# Nanobody mutations against a HigA family antidote protein

A phenylalanine on one helix of the target, a HigA family addiction module antidote protein from Cytophagales, presents an aromatic ring to the nanobody examined here. With a methionine, it forms a nonpolar patch in a site otherwise rich in charged side chains.

Target sequence: MIRDNNGNEIFSGEPTHPGEMLSDELEARGMTQKELARAIEVSATFVSELVRGKKSVSLRIALKLETALAIDAEFWVNAQRNYNRGIAYLKAKNELKQLNLSPAKQKSLLQAVA

Starting nanobody (VHH): QVQLQESGGGLVQPGGSLRLSCAASGFTSSKASMNWVRQAPEKGLEWVSTILALSGTTYYKDSVKGRFTVSRDNAKNTLYLQMNSLKPEDAAQYYCATTMTEDGKPLTYRGQGTQVTVSS

The two are predicted to dock like this:
Amino acid sequence: MIRDNNGNEIFSGEPTHPGEMLSDELEARGMTQKELARAIEVSATFVSELVRGKKSVSLRIALKLETALAIDAEFWVNAQRNYNRGIAYLKAKNELKQLNLSPAKQKSLLQAVA
Amino acid sequence: QVQLQESGGGLVQPGGSLRLSCAASGFTSSKASMNWVRQAPEKGLEWVSTILALSGTTYYKDSVKGRFTVSRDNAKNTLYLQMNSLKPEDAAQYYCATTMTEDGKPLTYRGQGTQVTVSS
């Protein structure tokens, strides 16, 4: 876990997409992607892409997942937001690395992106 | 039958620590996603943390990330929430919860909760 100078959490490692949790929940419950797709009224392709991290969990999808799985929509929204922030952080880190800035300047700009 | 029993709550000063426990019975807790939720006075239930079935991947509400750690001891069938650097806004009744699918329907199980009070 990485923290900024004020002790605030930054992201560590590769961010986890909420689709990983969805995949684990389906396996633990013995539920197929097709069954979930019917329950939340989307295509099986959409569920497959969600599990693979190719689609985002919107607020609408989070509410449908809450009904189908009894897992709070807030969990899904927060997991998606955390993933999005982690991806943005890693993108910024890679871009700043290529600019050959001082370590102090890189740290300051990464804190601003976080 | 599925039962969850929380313990470990109490009164702490800001900056203090507590470890909550959730003893599970009637199911294997490592085969179900386990959650911590909380309810402060005059607020609804608020999701705090999840540990996934099987993989054990953990997720946290942004405001507790880095301060709280969820874990489990499979030999004791028990879920834990280590709470560090507690703030007045963390004061709440804390519940552990799990959801399962039975006969095609989602069912939620939750304990009676344990109270965390942060004095300042």
């Amino acid at each position: 876990m990485i923290r900024d100078n004020n002790g605030n959490e930054i992201f560590s490692g590769e961010p986890t997409h909420p689709g990983e949790m969805l995949s684990d929940e389906l396996e633990a419950r013995g539920m197929t992607q097709k069954e979930l797709a019917r329950a939340i009224e989307v295509s099986a392709t959409f569920v497959s892409e969600l599990v693979r991290g190719k689609k985002s969990v919107s607020l609408r999808i989070a509410l449908k997942l809450e009904t189908a799985l009894a897992i709070d929509a807030e969990f899904w929204v927060n997991a998606q937001r955390n993933y999005n922030r982690g991806i943005a952080y890693l993108k910024a880190k890679n871009e700043l690395k290529q600019l050959n800035l001082s370590p102090a300047k890189q740290k300051s700009l990464l804190q601003a992106v976080a | 039958q599925v039962q969850l029993q929380e313990s470990g709550g109490g009164l702490v000063q800001p900056g203090g620590s507590l470890r909550l426990s959730c003893a599970a019975s009637g199911f294997t807790s490592s085969k179900a996603s386990m959650n911590w939720v909380r309810q402060a006075p005059e607020k609804g239930l608020e999701w705090v943390s999840t540990i996934l079935a099987l993989s054990g991947t953990t997720y946290y509400k942004d405001s507790v990330k880095g301060r709280f750690t969820v874990s489990r001891d499979n030999a004791k069938n028990t879920l834990y929430l280590q709470m560090n650097s507690l703030k007045p806004e963390d004061a709440a009744q804390y519940y552990c919860a799990t959801t399962m699918t039975e006969d095609g329907k989602p069912l939620t199980y939750r304990g009676q909760g344990t109270q965390v009070t942060v004095s300042s």

All structures and binding effects described here come from computation, not from measurement. Residues are numbered sequentially along each chain, not by an antibody scheme.

That phenylalanine is target F75, and at the start it lies against binder W47 and T50. The binder's CDR2 loop covers target M21 and the acidic E20, D24 and E27, while CDR3 meets target R29 and A68 to A70. Each mutant is made from, and compared with, the best design so far, called the parent sequence.

Mutant 1. P106L replaces a CDR3 proline that rests against target A68, L69 and A70. Computed binding goes down, and the mutant cannot be placed reliably on the target. Proline restricts the backbone, so it may hold the loop in a shape that suits this surface.

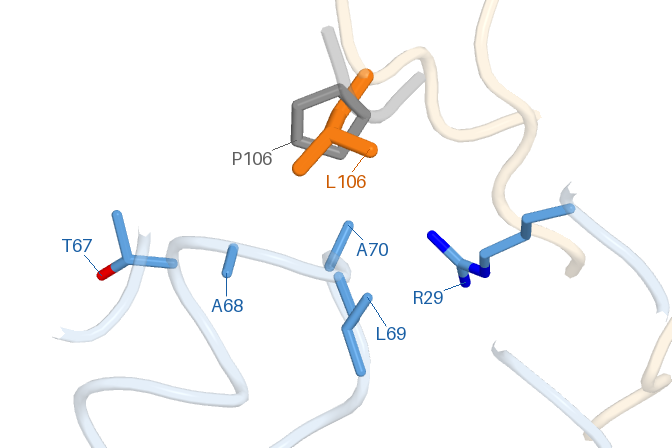
P106L overlaid on the parent's pose near target R29 and T67 to A70, with the old side chain gray, the new one orange and target residues blue. Dashes in these pictures mark polar contacts in a single prediction; the description keeps to bonds found in a majority of the models.

Mutant 2. P106M puts a flexible, unbranched side chain in place of the same proline beside target A68 to A70. It comes out behind in the prediction, with no dependable binding geometry. Leucine and methionine are both nonpolar, which suggests that hydrophobicity cannot substitute for the compact ring.

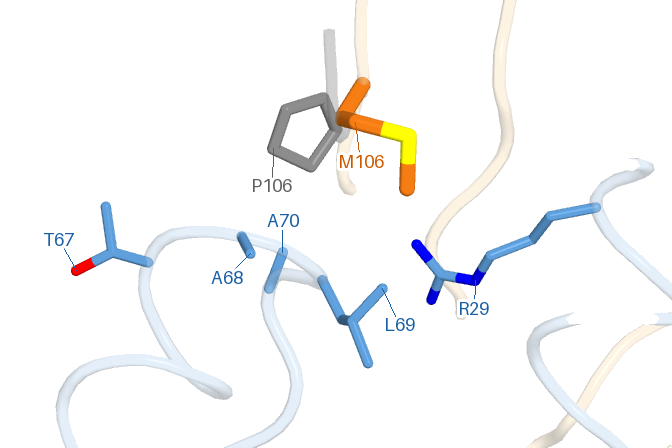
P106M overlaid on the parent's pose, with target R29 and T67 to A70.

Mutant 3. T101S removes a methyl group from a CDR3 threonine that hydrogen-bonds to target R29 and leans against it. The mutation is computed to be unfavorable, and the new contacts are uncertain. Serine keeps the hydroxyl, so the methyl probably adds packing or helps orient the hydrogen bond.

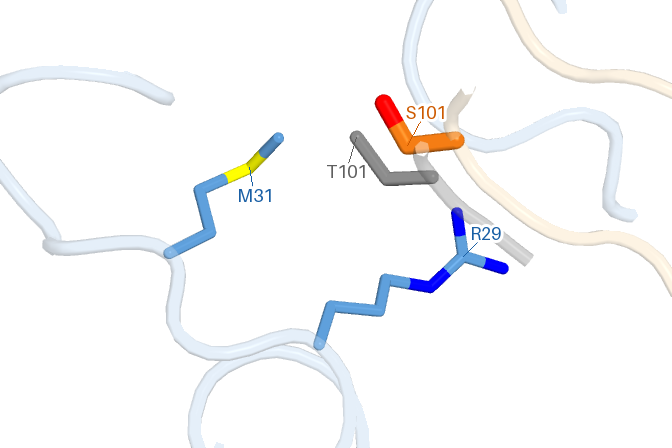
T101S overlaid on the parent's pose, with target R29 and M31.

Mutant 4. T101D and T108I change two CDR3 threonines, the first bonded to target R29 and the second grazing target A70. The pair comes out behind in the prediction and yields no trustworthy complex. Aspartate could in principle pair with arginine, but it may fit less well than threonine. The two effects cannot be separated.

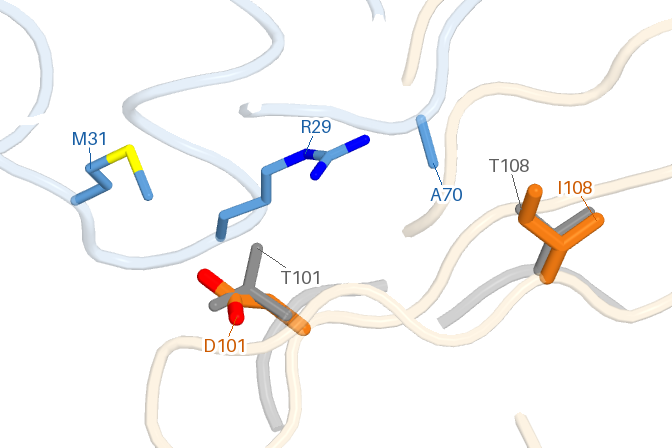
T101D and T108I overlaid on the parent's pose, with target R29, M31 and A70.

Mutant 5. M100D introduces an acid where a CDR3 methionine only brushes target R29. Computed binding goes down, and the binder's placement becomes uncertain. So faint a contact explains little, though methionine might support the loop itself.

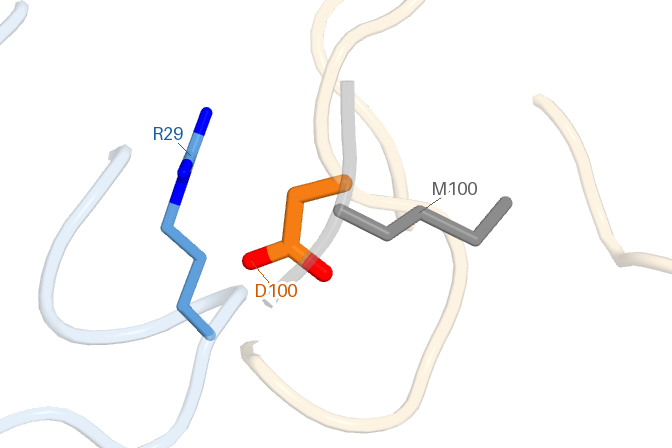
M100D overlaid on the parent's pose, with target R29.

Mutant 6. S33D alters a CDR1 serine that hydrogen-bonds to target E25, and T108S trims the threonine skimming target A70. Together they are computed to be unfavorable, with no reliable arrangement to inspect. Repulsion between the new aspartate and target E25 is a plausible cause, although T108S may contribute.

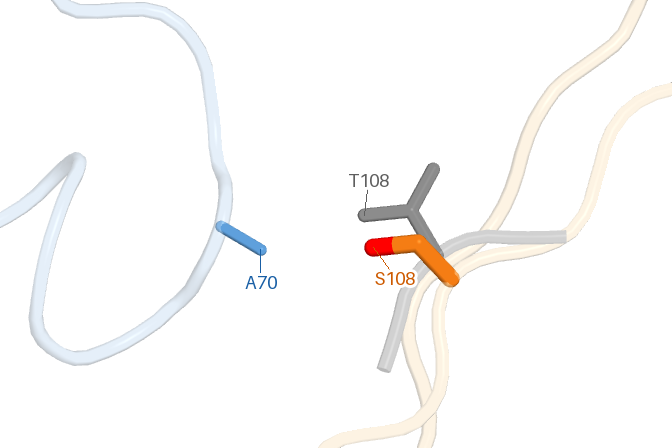
T108S overlaid on the parent's pose, with target A70.

Mutant 7. S55K places lysine where a CDR2 serine hydrogen-bonds to target D24. The mutant comes out behind in the prediction, so the starting design is still the parent sequence. Its contacts cannot be assigned, but despite the complementary charge, lysine may be too long to reproduce serine's close hydrogen bond.

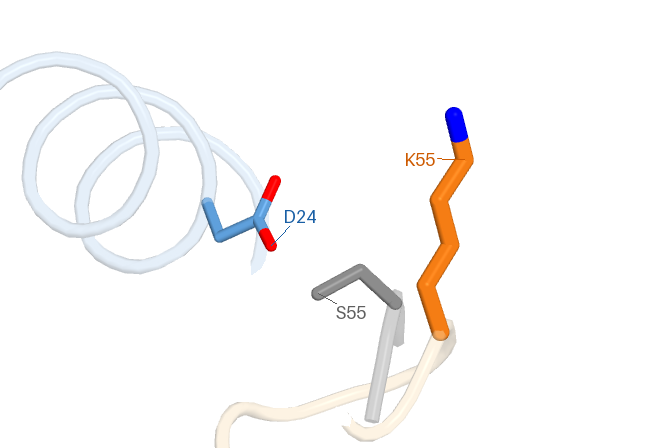
S55K overlaid on the parent's pose, with target D24.

Mutant 8. Y59F removes the hydroxyl from a CDR2 tyrosine lying against target T16, M21 and A79. Computed binding goes up, and Y59F joins the parent sequence. The ring keeps target T16 and A79 and now meets F75 in place of M21, while binder L54 gains contact with target D24. This largely nonpolar patch probably suits a ring with no hydroxyl to bury.

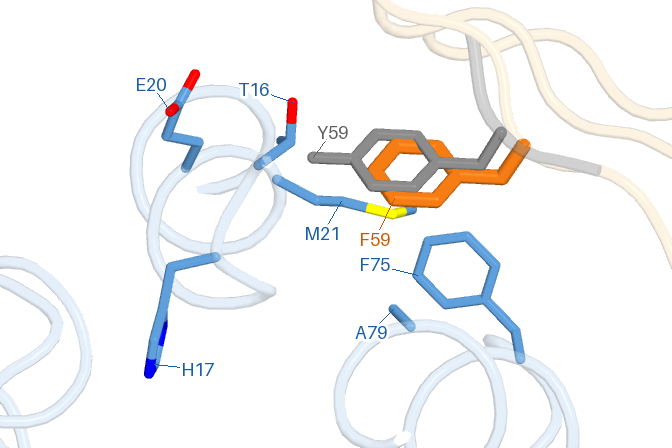
Y59F among target T16, E20, M21, F75 and A79.

Mutant 9. L52I and T57V both alter CDR2, where the leucine contacts target M21 and D24 and the threonine now just reaches target T16. The combination is computed to be unfavorable. Binder I52 touches target M21 and F75, binder V57 grazes M21, and binder S55 loses its backbone hydrogen bond to target D24. The loop may have loosened its hold on that aspartate, through either mutation or both.

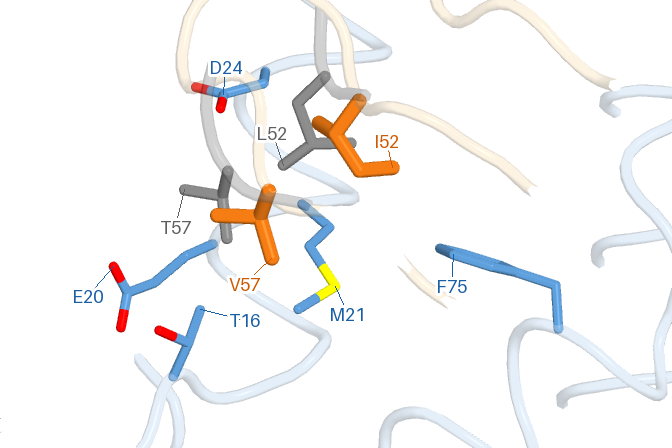
L52I and T57V with target T16, E20, M21, D24 and F75.

Mutant 10. T99A shortens a CDR3 residue resting on target A70, and L107R puts a charge at a CDR3 position with no stable target contact. This mutant comes out ahead in the prediction, and both mutations are carried forward. Binder A99 still meets target A70, and binder R107 finds no lasting partner. Alanine may fit more easily, or arginine may suit an exposed position, but the contacts do not settle which matters.

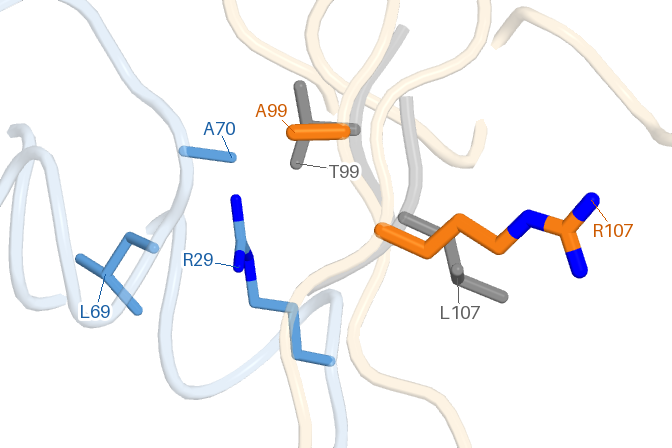
T99A and L107R with target R29, L69 and A70.

Mutant 11. T108H sets an imidazole ring where threonine lightly touches target A70. Computed binding goes down sharply. Histidine makes fuller contact with A70, but binder D62 loses a hydrogen bond to target N78, and binder E46 is no longer close to the like-charged target E74. These framework changes suggest that the larger side chain shifts the whole binder, so a local gain in contact can mislead.

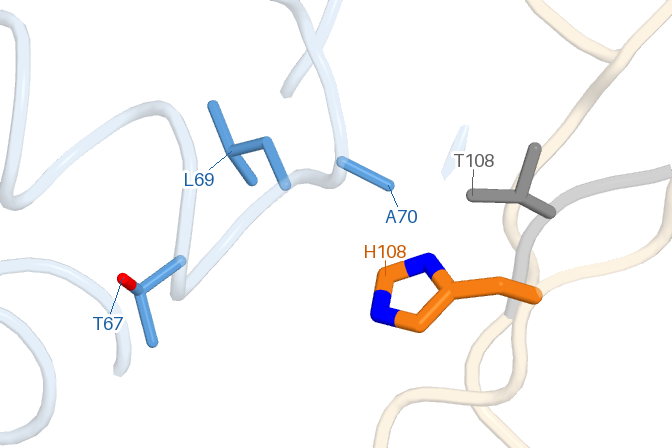
T108H with target T67, L69 and A70.

Mutant 12. F59Y returns the hydroxyl to the ring that sits against target T16, F75 and A79. It is computed to be strongly unfavorable, and no convincing complex forms in the model. This agrees with mutant 8 and supports the inference that a polar tip is costly here.

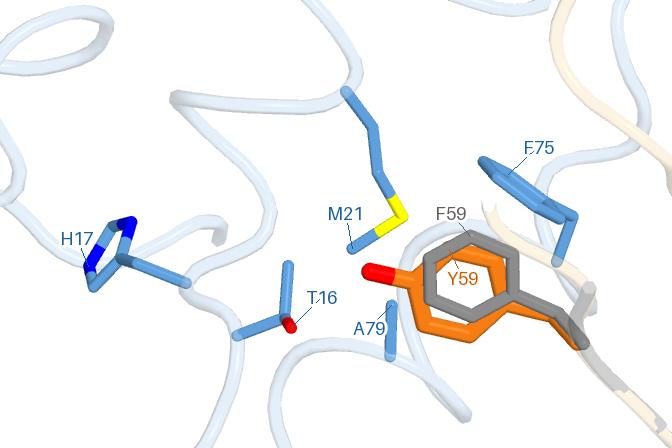
F59Y overlaid on the parent's pose, with target T16, M21, F75 and A79.

Mutant 13. S55G deletes the side chain of a serine that hydrogen-bonds to target D24 through both hydroxyl and backbone. The mutant comes out far behind in the prediction, with its position unresolved. Glycine loses the hydroxyl and may loosen the loop. Taken with S55K, this points to a need for a short hydrogen-bond donor.

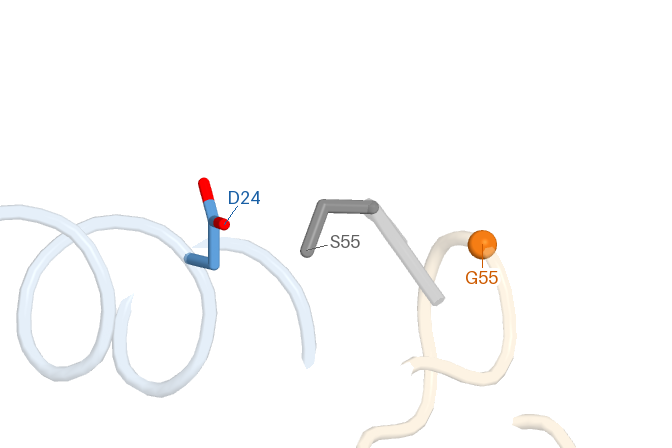
S55G beside target D24.

Mutant 14. P106L is now made in the updated parent sequence, where the proline contacts target A68 and L69. Computed binding goes down steeply, and the model offers no reliable placement. The preference for proline thus holds in two backgrounds, as expected if it shapes the loop.

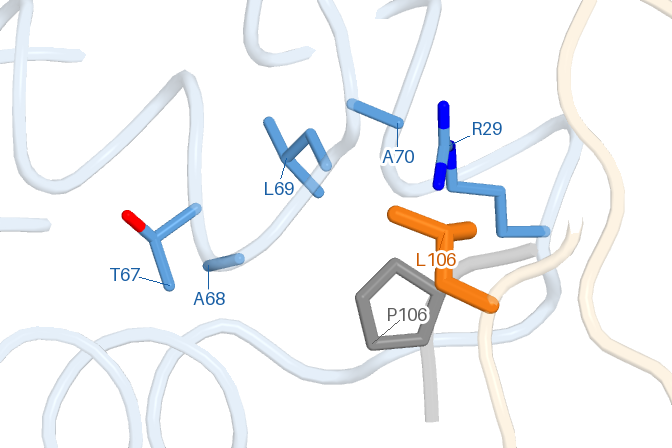
P106L with target R29 and T67 to A70.

Mutant 15. T101E swaps in a long acidic side chain for the threonine that touches and hydrogen-bonds to target R29. The mutation is computed to be highly unfavorable, leaving the contacts undefined. Serine, aspartate (in a pair) and glutamate have all fallen short, so threonine's small, branched shape seems to matter more than an opposite charge.

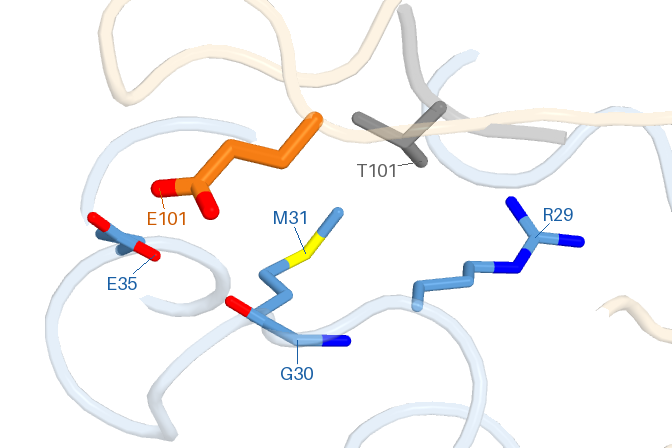
T101E with target R29, G30, M31 and E35.

Mutant 16. A53R greatly enlarges a CDR2 alanine that only skims target D24 and A28. In the prediction it comes out far behind, without a settled binding geometry. Acidic target residues lie nearby, but there is probably too little room for arginine against the helix.

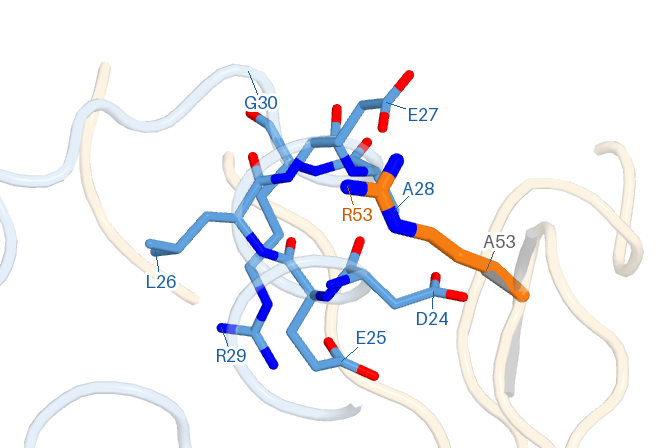
A53R overlaid on the parent's pose, with target D24 to G30.

Mutant 17. S29F adds an aromatic ring at a CDR1 position that makes no consistent contact with the target. Computed binding goes up, and the mutation enters the parent sequence. Binder F29 has no steady partner either, and binder W47 loses its contact with target D72. The contacts do not explain the gain, though an effect on CDR1 shape is possible.

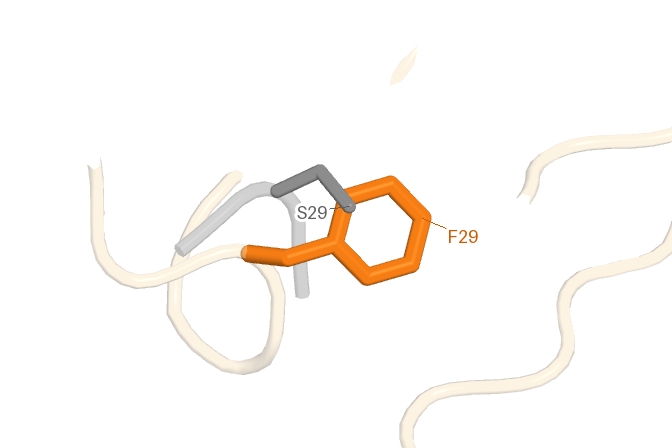
S29F, with no target residue near enough to be drawn.

Mutant 18. F59L replaces the ring lying against target T16, F75 and A79, while R107K changes an arginine that now brushes target A70. Computed binding is essentially unchanged, and the parent sequence is kept. Binder L59 contacts target M21, F75, N78 and A79, and binder K107 has no stable partner. Elsewhere, binder W47 regains target D72, binder L52 trades target E20 for F75, binder T50 loses target M21, and binder E46 parts from target E74. Leucine appears to be a workable nonpolar alternative, although it is not tested alone.

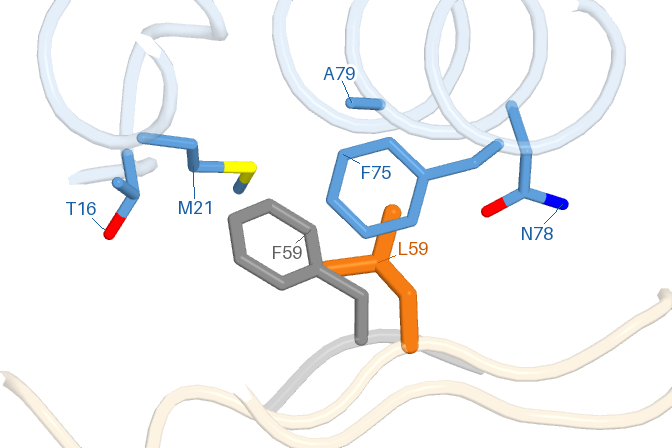
F59L among target T16, M21, F75, N78 and A79.

The best design of the series is mutant 17, which carries S29F, Y59F, T99A and L107R. It comes out far ahead of the start in the prediction, and its interface is modelled with moderate confidence.

Final nanobody: QVQLQESGGGLVQPGGSLRLSCAASGFTFSKASMNWVRQAPEKGLEWVSTILALSGTTFYKDSVKGRFTVSRDNAKNTLYLQMNSLKPEDAAQYYCATAMTEDGKPRTYRGQGTQVTVSS

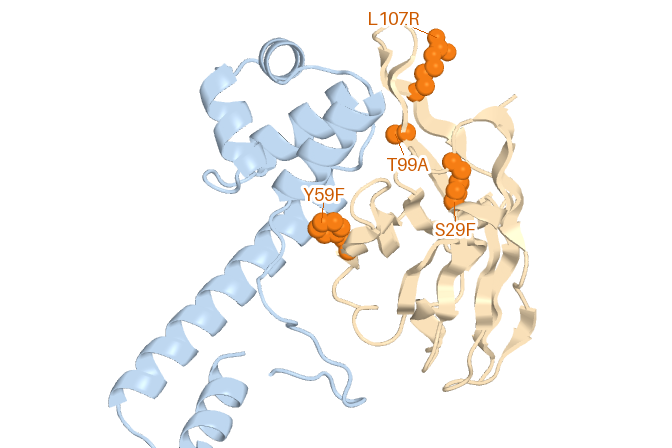
The final complex, with the target pale blue, the binder pale orange and the side chains that differ from the start as orange spheres.

Against this target, the predictions favor a nonpolar side chain at binder position 59, phenylalanine or perhaps leucine, facing target F75 and A79. Binder W47, T50 and L52 complete the cover over target F75 and M21. Around that patch, the predictions favor short hydroxyl-bearing residues: binder S55 at target D24, binder T101 at target R29 and, less certainly, binder S33 at target E25. Proline is preferred at binder position 106, against target A68 to A70. Binder A99 and R107 are supported only as a pair, and F29 helps in the prediction for no clear reason. The model also retains salt bridges from binder K61 to target E74 and from binder D62 to target R81 and R85, though no mutant tests them.

The predictions argue against tyrosine at binder position 59, against bulkier side chains at 53, 55, 106 and 108, and against adding a charge simply because the target carries the opposite one nearby.